# Reading an Antibody Interface on a Basic, Tryptophan-Bearing Surface

The surface our binder covers belongs to an archaeal homolog of the translation factor SUI1. Its landmark is an exposed tryptophan, Trp33, in a loop flanked by the basic residues Lys32 and Arg35. Nearby lie a glycine-rich loop, including Gly61 and Gly62, and a strand face carrying Lys65 and Gln72. The patch is therefore strongly positive, with one large aromatic ring at its edge.

The binder is an antibody Fv. Prefixes H: and L: mark its heavy and light chains; residues without a prefix belong to the target. Numbering is sequential along each chain.

Target sequence: MFDVKLPGEFLEIEKELEKAEEKIKVRIEKRKWGRVVTIIEGIQSDPKKVASYLKSRLGCGGSVKEGYILLQGDHRKRIKKLLADCGYREEQIEVF

Starting binder sequences: VH: EVQLVESGGGLVKPGGSLKLSCTASGFTFSSYGMSWVRQTPEKRLEWVAFILHNSSEIYYPDTVKGRFTISRDNAENTLYLQMSSLKSEDTAIYYCARFDIDSLDYWGLGTTLTVSS VL: DIQMTQSPSSLSASLGGRVTITCKASQDVDNFLAWYQHKPGKGPRLLIHYADKLQPGIPSRFSGSGSGRDYSFSISNLEPEDVATYYCLQTEDDMSFGAGTKLELK

In silico complex, binder last:
Amino acid sequence: MFDVKLPGEFLEIEKELEKAEEKIKVRIEKRKWGRVVTIIEGIQSDPKKVASYLKSRLGCGGSVKEGYILLQGDHRKRIKKLLADCGYREEQIEVF
Amino acid sequence: EVQLVESGGGLVKPGGSLKLSCTASGFTFSSYGMSWVRQTPEKRLEWVAFILHNSSEIYYPDTVKGRFTISRDNAENTLYLQMSSLKSEDTAIYYCARFDIDSLDYWGLGTTLTVSS
Amino acid sequence: DIQMTQSPSSLSASLGGRVTITCKASQDVDNFLAWYQHKPGKGPRLLIHYADKLQPGIPSRFSGSGSGRDYSFSISNLEPEDVATYYCLQTEDDMSFGAGTKLELK
Repeated sequence: MFDVKLPGEFLEIEKELEKAEEKIKVRIEKRKWGRVVTIIEGIQSDPKKVASYLKSRLGCGGSVKEGYILLQGDHRKRIKKLLADCGYREEQIEVF
Repeated sequence: EVQLVESGGGLVKPGGSLKLSCTASGFTFSSYGMSWVRQTPEKRLEWVAFILHNSSEIYYPDTVKGRFTISRDNAENTLYLQMSSLKSEDTAIYYCARFDIDSLDYWGLGTTLTVSS
Repeated sequence: DIQMTQSPSSLSASLGGRVTITCKASQDVDNFLAWYQHKPGKGPRLLIHYADKLQPGIPSRFSGSGSGRDYSFSISNLEPEDVATYYCLQTEDDMSFGAGTKLELK
């Protein structure tokens, strides 16, 4: 029955509510040799998918680490818009 | 064509000093970080020094800190390595190399330093 | 310091064959890893940078892969000019090289 497992629609709503509560912090770090990286913390809902999208749109290297996404370069100018493409609201995102 | 030409190698006694030079051409020297890397007699490659394009960042491994000084003259397209308190372990072929983003992309042919009593 | 363990130290292979060389880092180097070819009397030649990016002008029979601490480099369709010593380099922190792999043809 449609409600016997309650589960498809209810689970999807629960995932959306959990995603909406994520607090995303974006900062840069200086690395040796004059390199700069962008660090994105707080994405728990499928960070590999988010990282893949960001790398593709920004044309940069990067990786998913435990607890954060790392991108080569300084991407603070475009990151809010691209995270919005991934379903995050601007108020969820703090860029330092 | 990117070219890096090292010079100044030779035979030096332990405790001595020597200054290496590297002349760059075929690219905008002042836009790139530069490094010295040496190859030991055992064929190991060892990083020796790094200098950012504007000299604002300079790095050394512990093995040479306090004994070696990297510098550059962007007006003369020249990189330098001043070496002092030389040890037998410093015997190597010394390469000048250009740093680009994540790697050393062009190298010279090297100049040989021999430290021997 | 990040230690780079390169294997094997030497290998011998036939023309047209394939070889694979590995480097293992003592800690995560975030794909800041390069592969070099070095022949006597010349400076090292950059082949691969950022783990898997082919340097312009390098034939596509050279390739790199890996992430984290574990990296591999392969040469396919071996040619006589591939006789050389190959090194990996990490640039995540203080630069360090693998010990090298001497490639010879049978």

In the starting model, H:Trp47, H:Phe50, H:Tyr59, H:Phe99 and L:Met95 surround Trp33. Light-chain acids face the lysines and arginines, while L:Tyr50 covers Gly61 and Gln72. Both the structures and the verdicts on binding are computed from predicted complexes, not measured.

In each round we change the parent, the best design so far, and keep the result only if it is predicted to improve on it.

## H:Tyr59Trp

H:Tyr59 sits in CDR-H2, where its ring packs against Lys32 and Trp33. The mutation exchanges one aromatic side chain for a larger one.

If we introduce H:Tyr59Trp, what we will see is tighter predicted binding, so it joins the parent. H:Trp59 keeps both contacts, and H:Phe99 now also packs against Arg35. The larger aromatic surface probably suits Trp33.

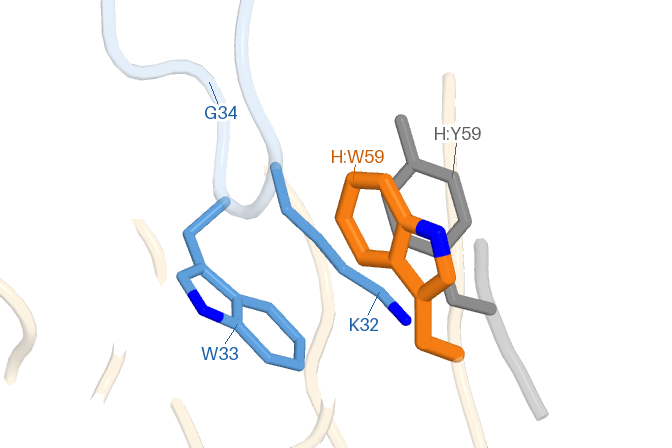
Close-up of H:Tyr59Trp beside the target's Lys32, Trp33 and Gly34 (old side chain gray, new one orange, target residues blue). Each close-up shows one of several predicted models, with close polar atoms joined by dashes; the text goes by what most predictions agree on, which may be fewer bonds.

## L:Tyr50Arg

L:Tyr50, in CDR-L2, packs against Gly61, Gly62 and Gln72, and its side chain hydrogen-bonds to the backbone of Gly62. The mutation replaces this aromatic ring with a long, positively charged chain.

As a variant of the parent, L:Tyr50Arg is a weaker predicted binder of the target, and the parent stays. L:Arg50 hydrogen-bonds to Gln72, but the glycine-loop contacts are gone. Adding positive charge to an already basic surface is a likely cost.

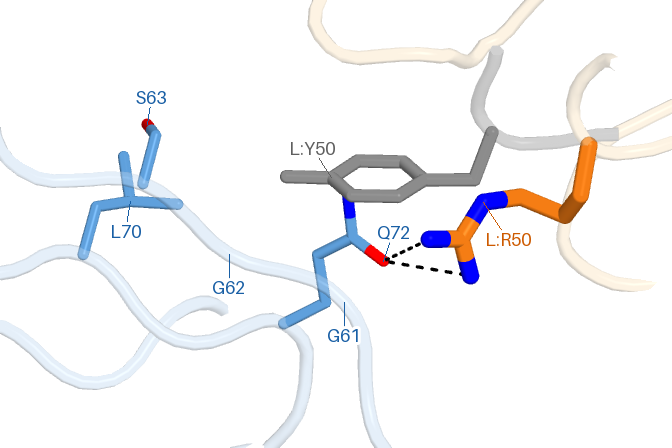
Close-up of L:Tyr50Arg with the target's Gly61, Gly62, Ser63, Leu70 and Gln72.

## L:Asp30Pro

L:Asp30 lies in CDR-L1. It forms a salt bridge with Lys65, packs against that same lysine and hydrogen-bonds to Ser63. Proline offers no charge in return.

What L:Asp30Pro does to predicted binding is weaken it, so the parent is unchanged. L:Pro30 makes only slight contact with Lys65. The simplest inference is that an acid here matters because it answers the lysine's positive charge.

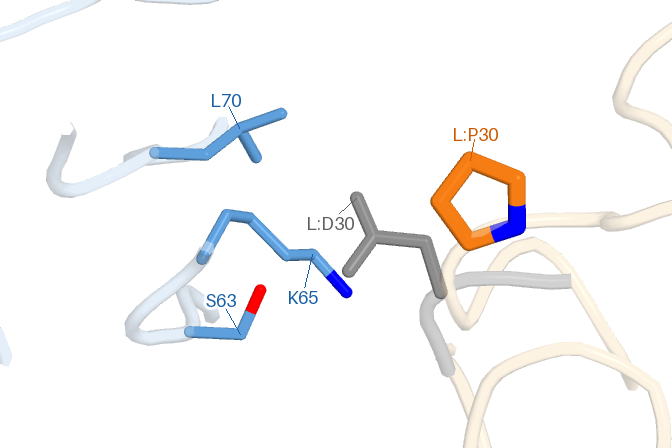
Close-up of L:Asp30Pro with the target's Ser63, Lys65 and Leu70.

## L:Thr91Trp

L:Thr91, in CDR-L3, reaches the target through its own backbone, which hydrogen-bonds to Trp33 and Arg35. The mutation puts a large aromatic side chain on that backbone.

If we introduce L:Thr91Trp, what we will see is looser predicted binding; we keep the parent. Both backbone hydrogen bonds survive, and L:Trp91 even packs against Arg35. The contacts do not explain the loss, a reminder that an extra contact is no guarantee of a better interface.

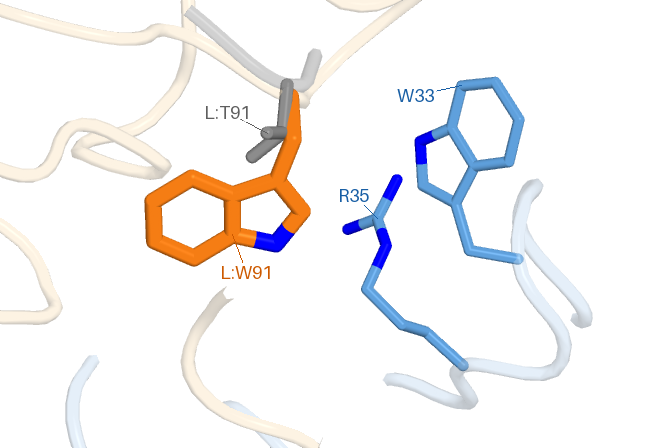
Close-up of L:Thr91Trp with the target's Trp33 and Arg35.

## L:Glu92Phe

L:Glu92 is the next residue in CDR-L3. It holds Arg35 in two ways: a salt bridge from its side chain and a hydrogen bond from its backbone. The mutation trades the acid for an aromatic ring.

As a variant of the parent, L:Glu92Phe is a weaker predicted binder of the target, and it is set aside. The backbone hydrogen bond remains but the salt bridge disappears. Losing that charge pairing with Arg35 probably contributes.

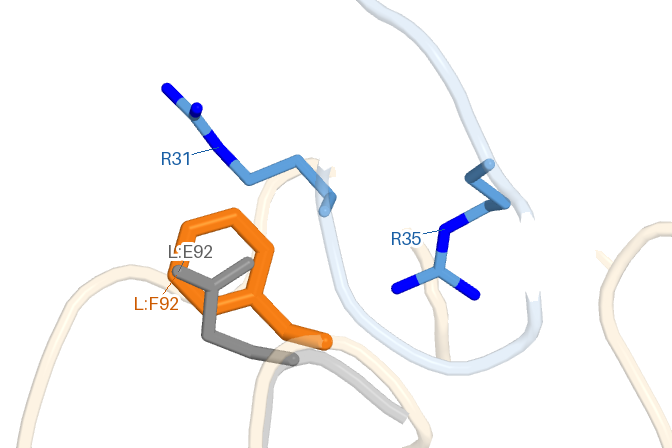
Close-up of L:Glu92Phe with the target's Arg31 and Arg35.

## L:Asp30Glu and L:Phe32Leu

Two CDR-L1 mutations arrive together. L:Asp30 is again the acid bound to Lys65 and Ser63; glutamate keeps its charge on a longer chain. L:Phe32 packs against Arg35 and Gln72; leucine is smaller and not aromatic.

What L:Asp30Glu with L:Phe32Leu does to predicted binding is strengthen it, and both enter the parent. L:Glu30 retains the salt bridge and the Ser63 hydrogen bond, while L:Leu32 packs only against Arg35. Keeping the acid fits the basic surroundings, but the pair cannot tell us which mutation helps.

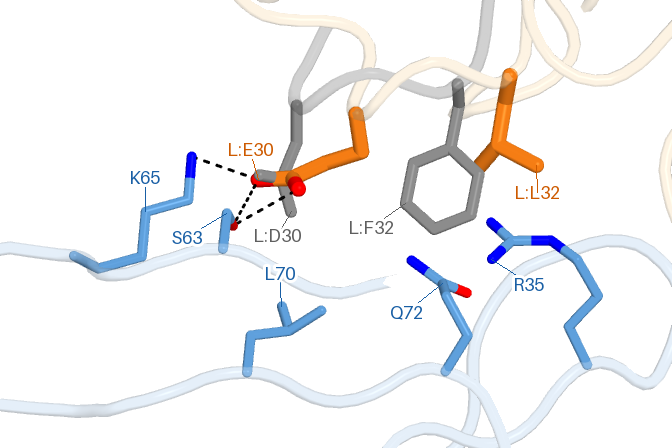
Close-up of L:Asp30Glu and L:Phe32Leu with the target's Arg35, Ser63, Lys65, Leu70 and Gln72.

## L:Asp94Trp

L:Asp94, in CDR-L3, forms a salt bridge with Lys32. Tryptophan would offer the same neighborhood an aromatic surface instead of a charge.

If we introduce L:Asp94Trp, what we will see is much looser predicted binding, and the parent stands. L:Trp94 packs against Lys32 and Trp33, but H:Trp59 loses its packing on Lys32 and H:Leu52 its packing on Trp33. Removing a negative charge beside a lysine likely costs more than the new packing returns.

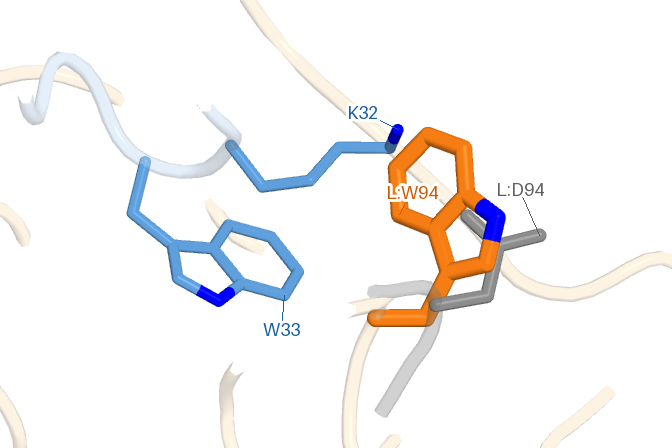
Close-up of L:Asp94Trp with the target's Lys32 and Trp33.

## L:Asn31Asp

L:Asn31, in CDR-L1, makes no steady contact with the target in the parent. The mutation changes a neutral polar side chain into a similarly sized acid.

As a variant of the parent, L:Asn31Asp is a stronger predicted binder of the target, and it is carried forward. L:Asp31 forms a salt bridge with Lys55, packs against Gly61 and hydrogen-bonds through its side chain to the backbone of Gly62. The new charge pairing with Lys55 is the likely source of the gain.

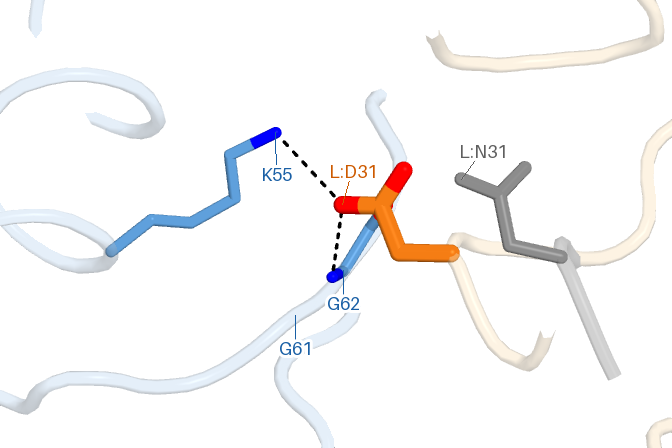
Close-up of L:Asn31Asp with the target's Lys55, Gly61 and Gly62.

## L:Asp93Val and L:Asp94Tyr

Both neighboring CDR-L3 acids change at once. In the parent, L:Asp93 and L:Asp94 each form a salt bridge with Lys32. Valine is small and greasy; tyrosine is aromatic and uncharged.

What L:Asp93Val with L:Asp94Tyr does to predicted binding is weaken it severely, so neither is kept. L:Val93 has no steady contact, while L:Tyr94 packs against Lys32 and Trp33. Stripping both negative charges from beside Lys32 is a plausible reason, though the pair does not divide the blame.

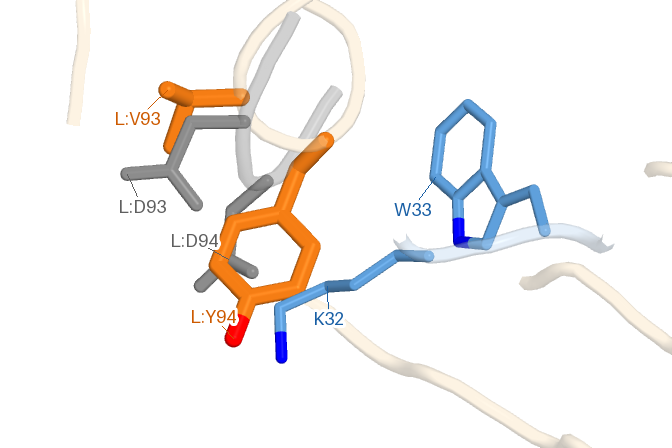
Close-up of L:Asp93Val and L:Asp94Tyr with the target's Lys32 and Trp33.

## H:Ile101Asp, L:Thr91Trp and L:Glu92Leu

Three mutations come together. H:Ile101, in CDR-H3, only grazes Arg35. L:Thr91 hydrogen-bonds to Trp33 through its backbone. L:Glu92 does likewise to Arg35, with no steady salt bridge in this parent.

If we introduce all three, what we will see is tighter predicted binding, and the trio joins the parent. L:Trp91 now packs against Trp33, L:Leu92 keeps its backbone hydrogen bond, and H:Asp101 has no steady contact. L:Asp93 and L:Asp94 lose their salt bridges with Lys32, though L:Asp93 gains a backbone hydrogen bond to it. The contacts do not settle where the gain comes from, and no single mutation earns the credit.

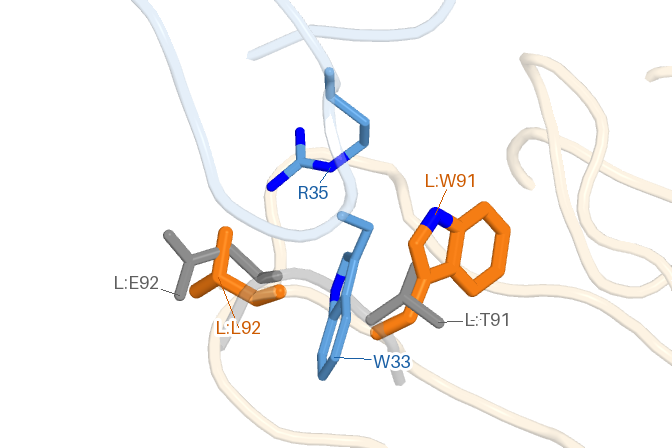
Close-up of L:Thr91Trp and L:Glu92Leu with the target's Trp33 and Arg35.

## L:Asp31Ser

L:Asp31 holds Lys55 by a salt bridge, packs against Gly61 and hydrogen-bonds to the backbone of Gly62. Serine is still polar but carries no charge.

As a variant of the parent, L:Asp31Ser is a weaker predicted binder of the target, so aspartate stays. L:Ser31 keeps the hydrogen bond and packs against both glycines; what vanishes is the salt bridge. That points to the negative charge as the valuable feature here.

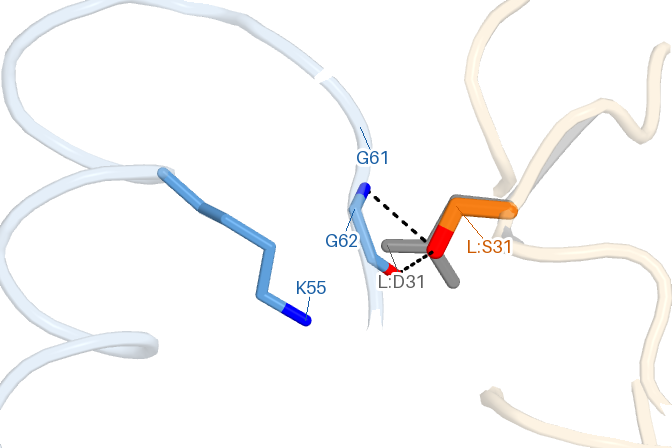
Close-up of L:Asp31Ser with the target's Lys55, Gly61 and Gly62.

## H:Phe99Trp, L:Leu32Tyr and L:Trp91Val

H:Phe99, in CDR-H3, packs against Trp33 and Arg35. L:Leu32 packs against Gln72, and L:Trp91 against Trp33, with a backbone hydrogen bond as well. Two of these mutations enlarge a side chain; the third shrinks one.

What this trio does to predicted binding is weaken it severely, and the parent is retained. H:Trp99 keeps its packing and gains a side-chain hydrogen bond to the backbone of Trp33. L:Tyr32 moves to Arg35, and L:Val91 keeps only the backbone bond. L:Glu30 also loses packing on Ser63 and Leu70. The disturbance spreads beyond the mutated positions, and its cause cannot be isolated.

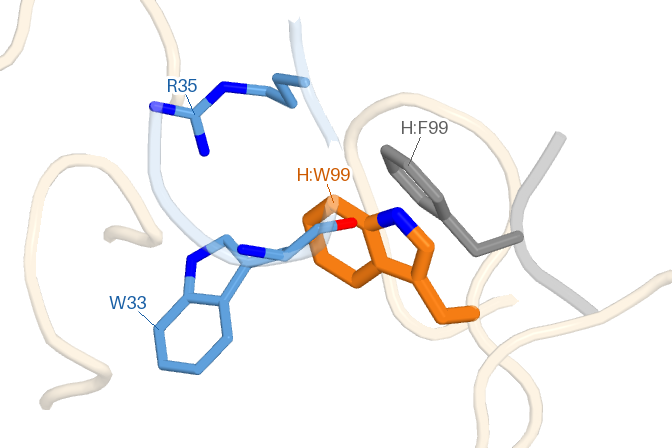
Close-up of H:Phe99Trp with the target's Trp33 and Arg35.

## H:Glu57Asp

H:Glu57, in CDR-H2, has no steady contact with the target. The mutation shortens the side chain and preserves its charge.

If we introduce H:Glu57Asp, what we will see is steady predicted binding, and the parent remains as it was. H:Asp57 makes no steady contact either. With charge conserved and no contact to lose, little change is reasonable.

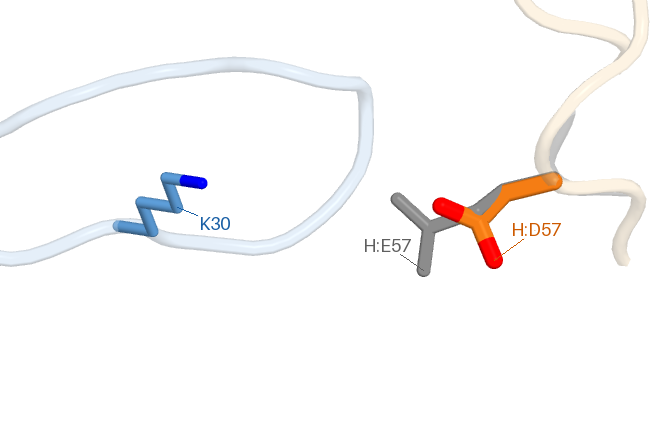
Close-up of H:Glu57Asp near the target's Lys30.

## H:Phe99Met

H:Phe99 again packs against Trp33 and Arg35. Methionine is also hydrophobic, but flexible and not aromatic.

As a variant of the parent, H:Phe99Met is predicted to be about as effective a binder of the target, so we make no replacement. H:Met99 only brushes Trp33, while L:Leu32 picks up packing on Arg35. A hydrophobic side chain may suffice here without an aromatic ring.

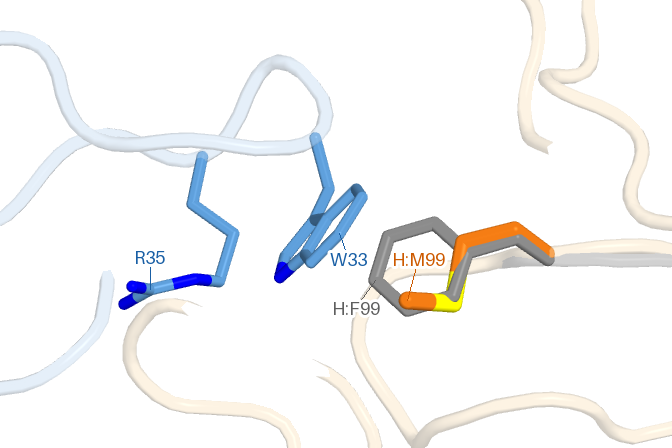
Close-up of H:Phe99Met with the target's Trp33 and Arg35.

## H:Trp59Tyr, L:Asp31Asn and L:Leu32Phe

This round combines three reversals to starting residues. H:Trp59 packs against Lys32 and Trp33; L:Asp31 bridges to Lys55 and engages the glycine loop; L:Leu32 packs against Gln72.

What the combination does to predicted binding is weaken it severely, and the parent is kept. H:Tyr59 holds both old contacts, and L:Phe32 packs against Arg35 and Gln72. L:Asn31, however, barely reaches Gly62. Loss of the acid facing Lys55 is a likely contributor, though the three changes are not separated.

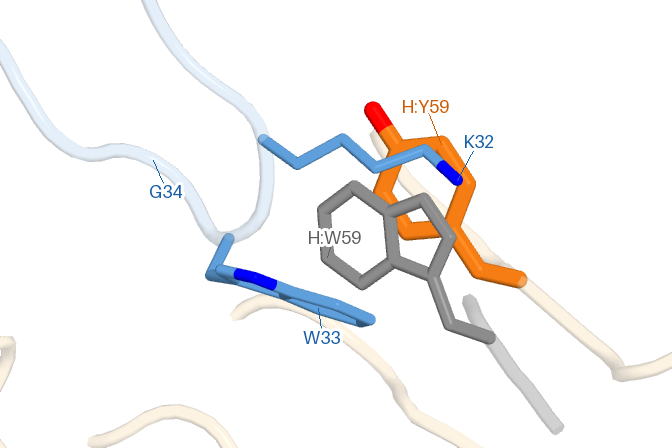
Close-up of H:Trp59Tyr with the target's Lys32, Trp33 and Gly34.

## H:Phe50Trp, L:Asp31Asn and L:Leu32Lys

H:Phe50, in CDR-H2, packs against Trp33. L:Asp31 and L:Leu32 have the same roles as before. Here the ring at H:50 grows, the acid at L:31 becomes neutral, and L:32 gains a positive charge.

If we introduce these three together, what we will see is much looser predicted binding, and the parent stays. The modelled binder shifts on the target. H:Trp50 still packs against Trp33, L:Asn31 has no steady contact, and L:Lys32 sits near Arg35. Removing a negative charge and adding a positive one is a poor match for this basic surface, although the individual shares remain unknown.

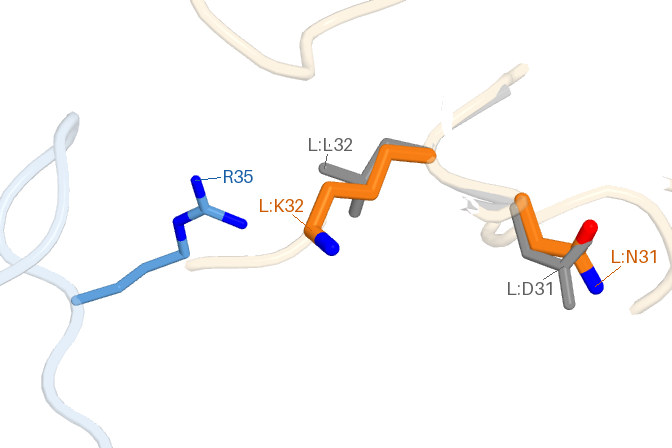
Close-up of L:Asp31Asn and L:Leu32Lys near the target's Arg35, with the old binder laid onto the new pose.

## L:Glu30Gly

L:Glu30 is by now a busy residue: it forms a salt bridge with Lys65, packs against Ser63, Lys65 and Leu70, and hydrogen-bonds to Gln72 through its backbone. Glycine removes the side chain altogether.

As a variant of the parent, L:Glu30Gly is a far weaker predicted binder of the target, and glutamate stays. L:Gly30 retains the backbone bond to Gln72 and adds one to the backbone of Gly62. These do not make up for the loss, probably because the charge facing Lys65 has gone.

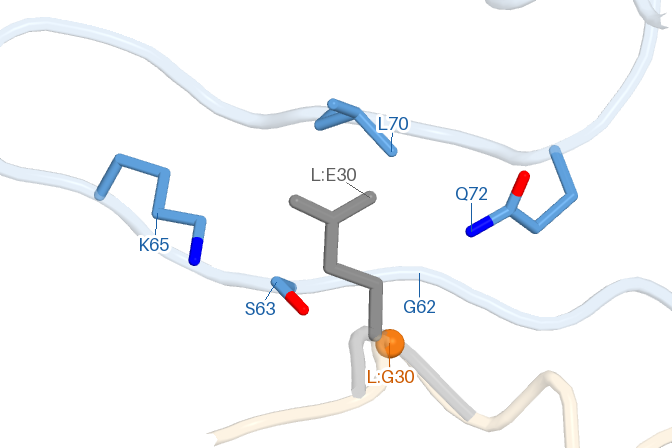
Close-up of L:Glu30Gly with the target's Gly62, Ser63, Lys65, Leu70 and Gln72.

## H:Trp59Tyr

Now the CDR-H2 reversal is tried alone. H:Trp59 packs against Lys32 and Trp33, and tyrosine would restore the original, smaller aromatic ring.

What H:Trp59Tyr does to predicted binding is leave it about as is, so the parent is not replaced. H:Tyr59 keeps both contacts, though H:Leu52 and L:Trp91 lose their packing on Trp33. Either aromatic seems to serve in this context, even though tryptophan was favored in the original one.

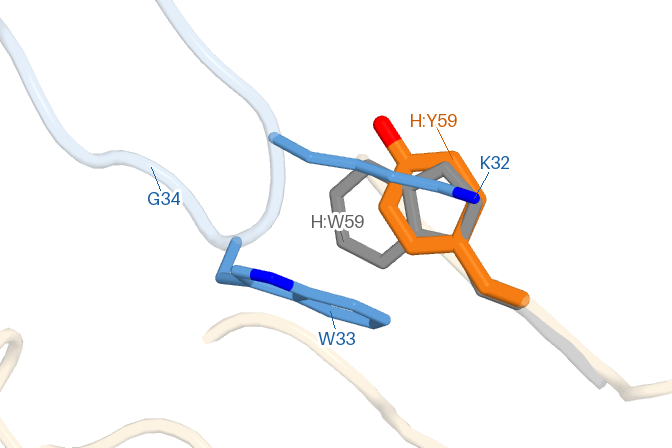
Close-up of H:Trp59Tyr with the target's Lys32, Trp33 and Gly34.

## The best design and what this target wants

The best design is the parent that emerged from the H:Ile101Asp, L:Thr91Trp and L:Glu92Leu round. It also carries H:Tyr59Trp, L:Asp30Glu, L:Phe32Leu and L:Asn31Asp, and is predicted to bind far better than the starting design.

Best binder sequences: VH: EVQLVESGGGLVKPGGSLKLSCTASGFTFSSYGMSWVRQTPEKRLEWVAFILHNSSEIWYPDTVKGRFTISRDNAENTLYLQMSSLKSEDTAIYYCARFDDDSLDYWGLGTTLTVSS VL: DIQMTQSPSSLSASLGGRVTITCKASQDVEDLLAWYQHKPGKGPRLLIHYADKLQPGIPSRFSGSGSGRDYSFSISNLEPEDVATYYCLQWLDDMSFGAGTKLELK

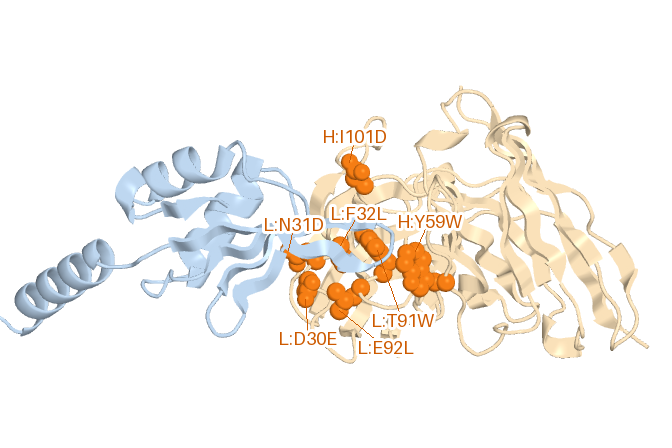
The whole final complex, with the target pale blue, the binder pale orange and the side chains that differ from the start shown as orange spheres.

The predictions favor acids in CDR-L1. L:30 wants a negative charge facing Lys65, and L:31 wants aspartate facing Lys55; neutral replacements tried alone at either position weaken the predicted binding. At L:32, leucine appears in the best design, but its own contribution was never isolated.

Around Trp33, they favor a hydrophobic wall. H:59 accepts tryptophan or tyrosine, and H:99 tolerates phenylalanine or methionine. H:Trp47, H:Phe50 and L:Met95 also pack there, but only H:50 was varied, and never alone. L:Tyr50 deserves keeping over arginine for its contacts with the glycine loop and Gln72.

In CDR-L3, keeping L:Asp94 beside Lys32 is favored over tryptophan, even though its salt bridge is absent from the best model. L:Asp93 is probably worth keeping too, though it was changed only alongside L:94. Positions L:91 and L:92 depend on context: tryptophan at L:91 hurts alone early on, yet belongs to a later winning trio.

Above all, the predictions advise against giving up well-placed acids or adding positive charge to this basic surface. New packing does not reliably repay a lost charge pairing.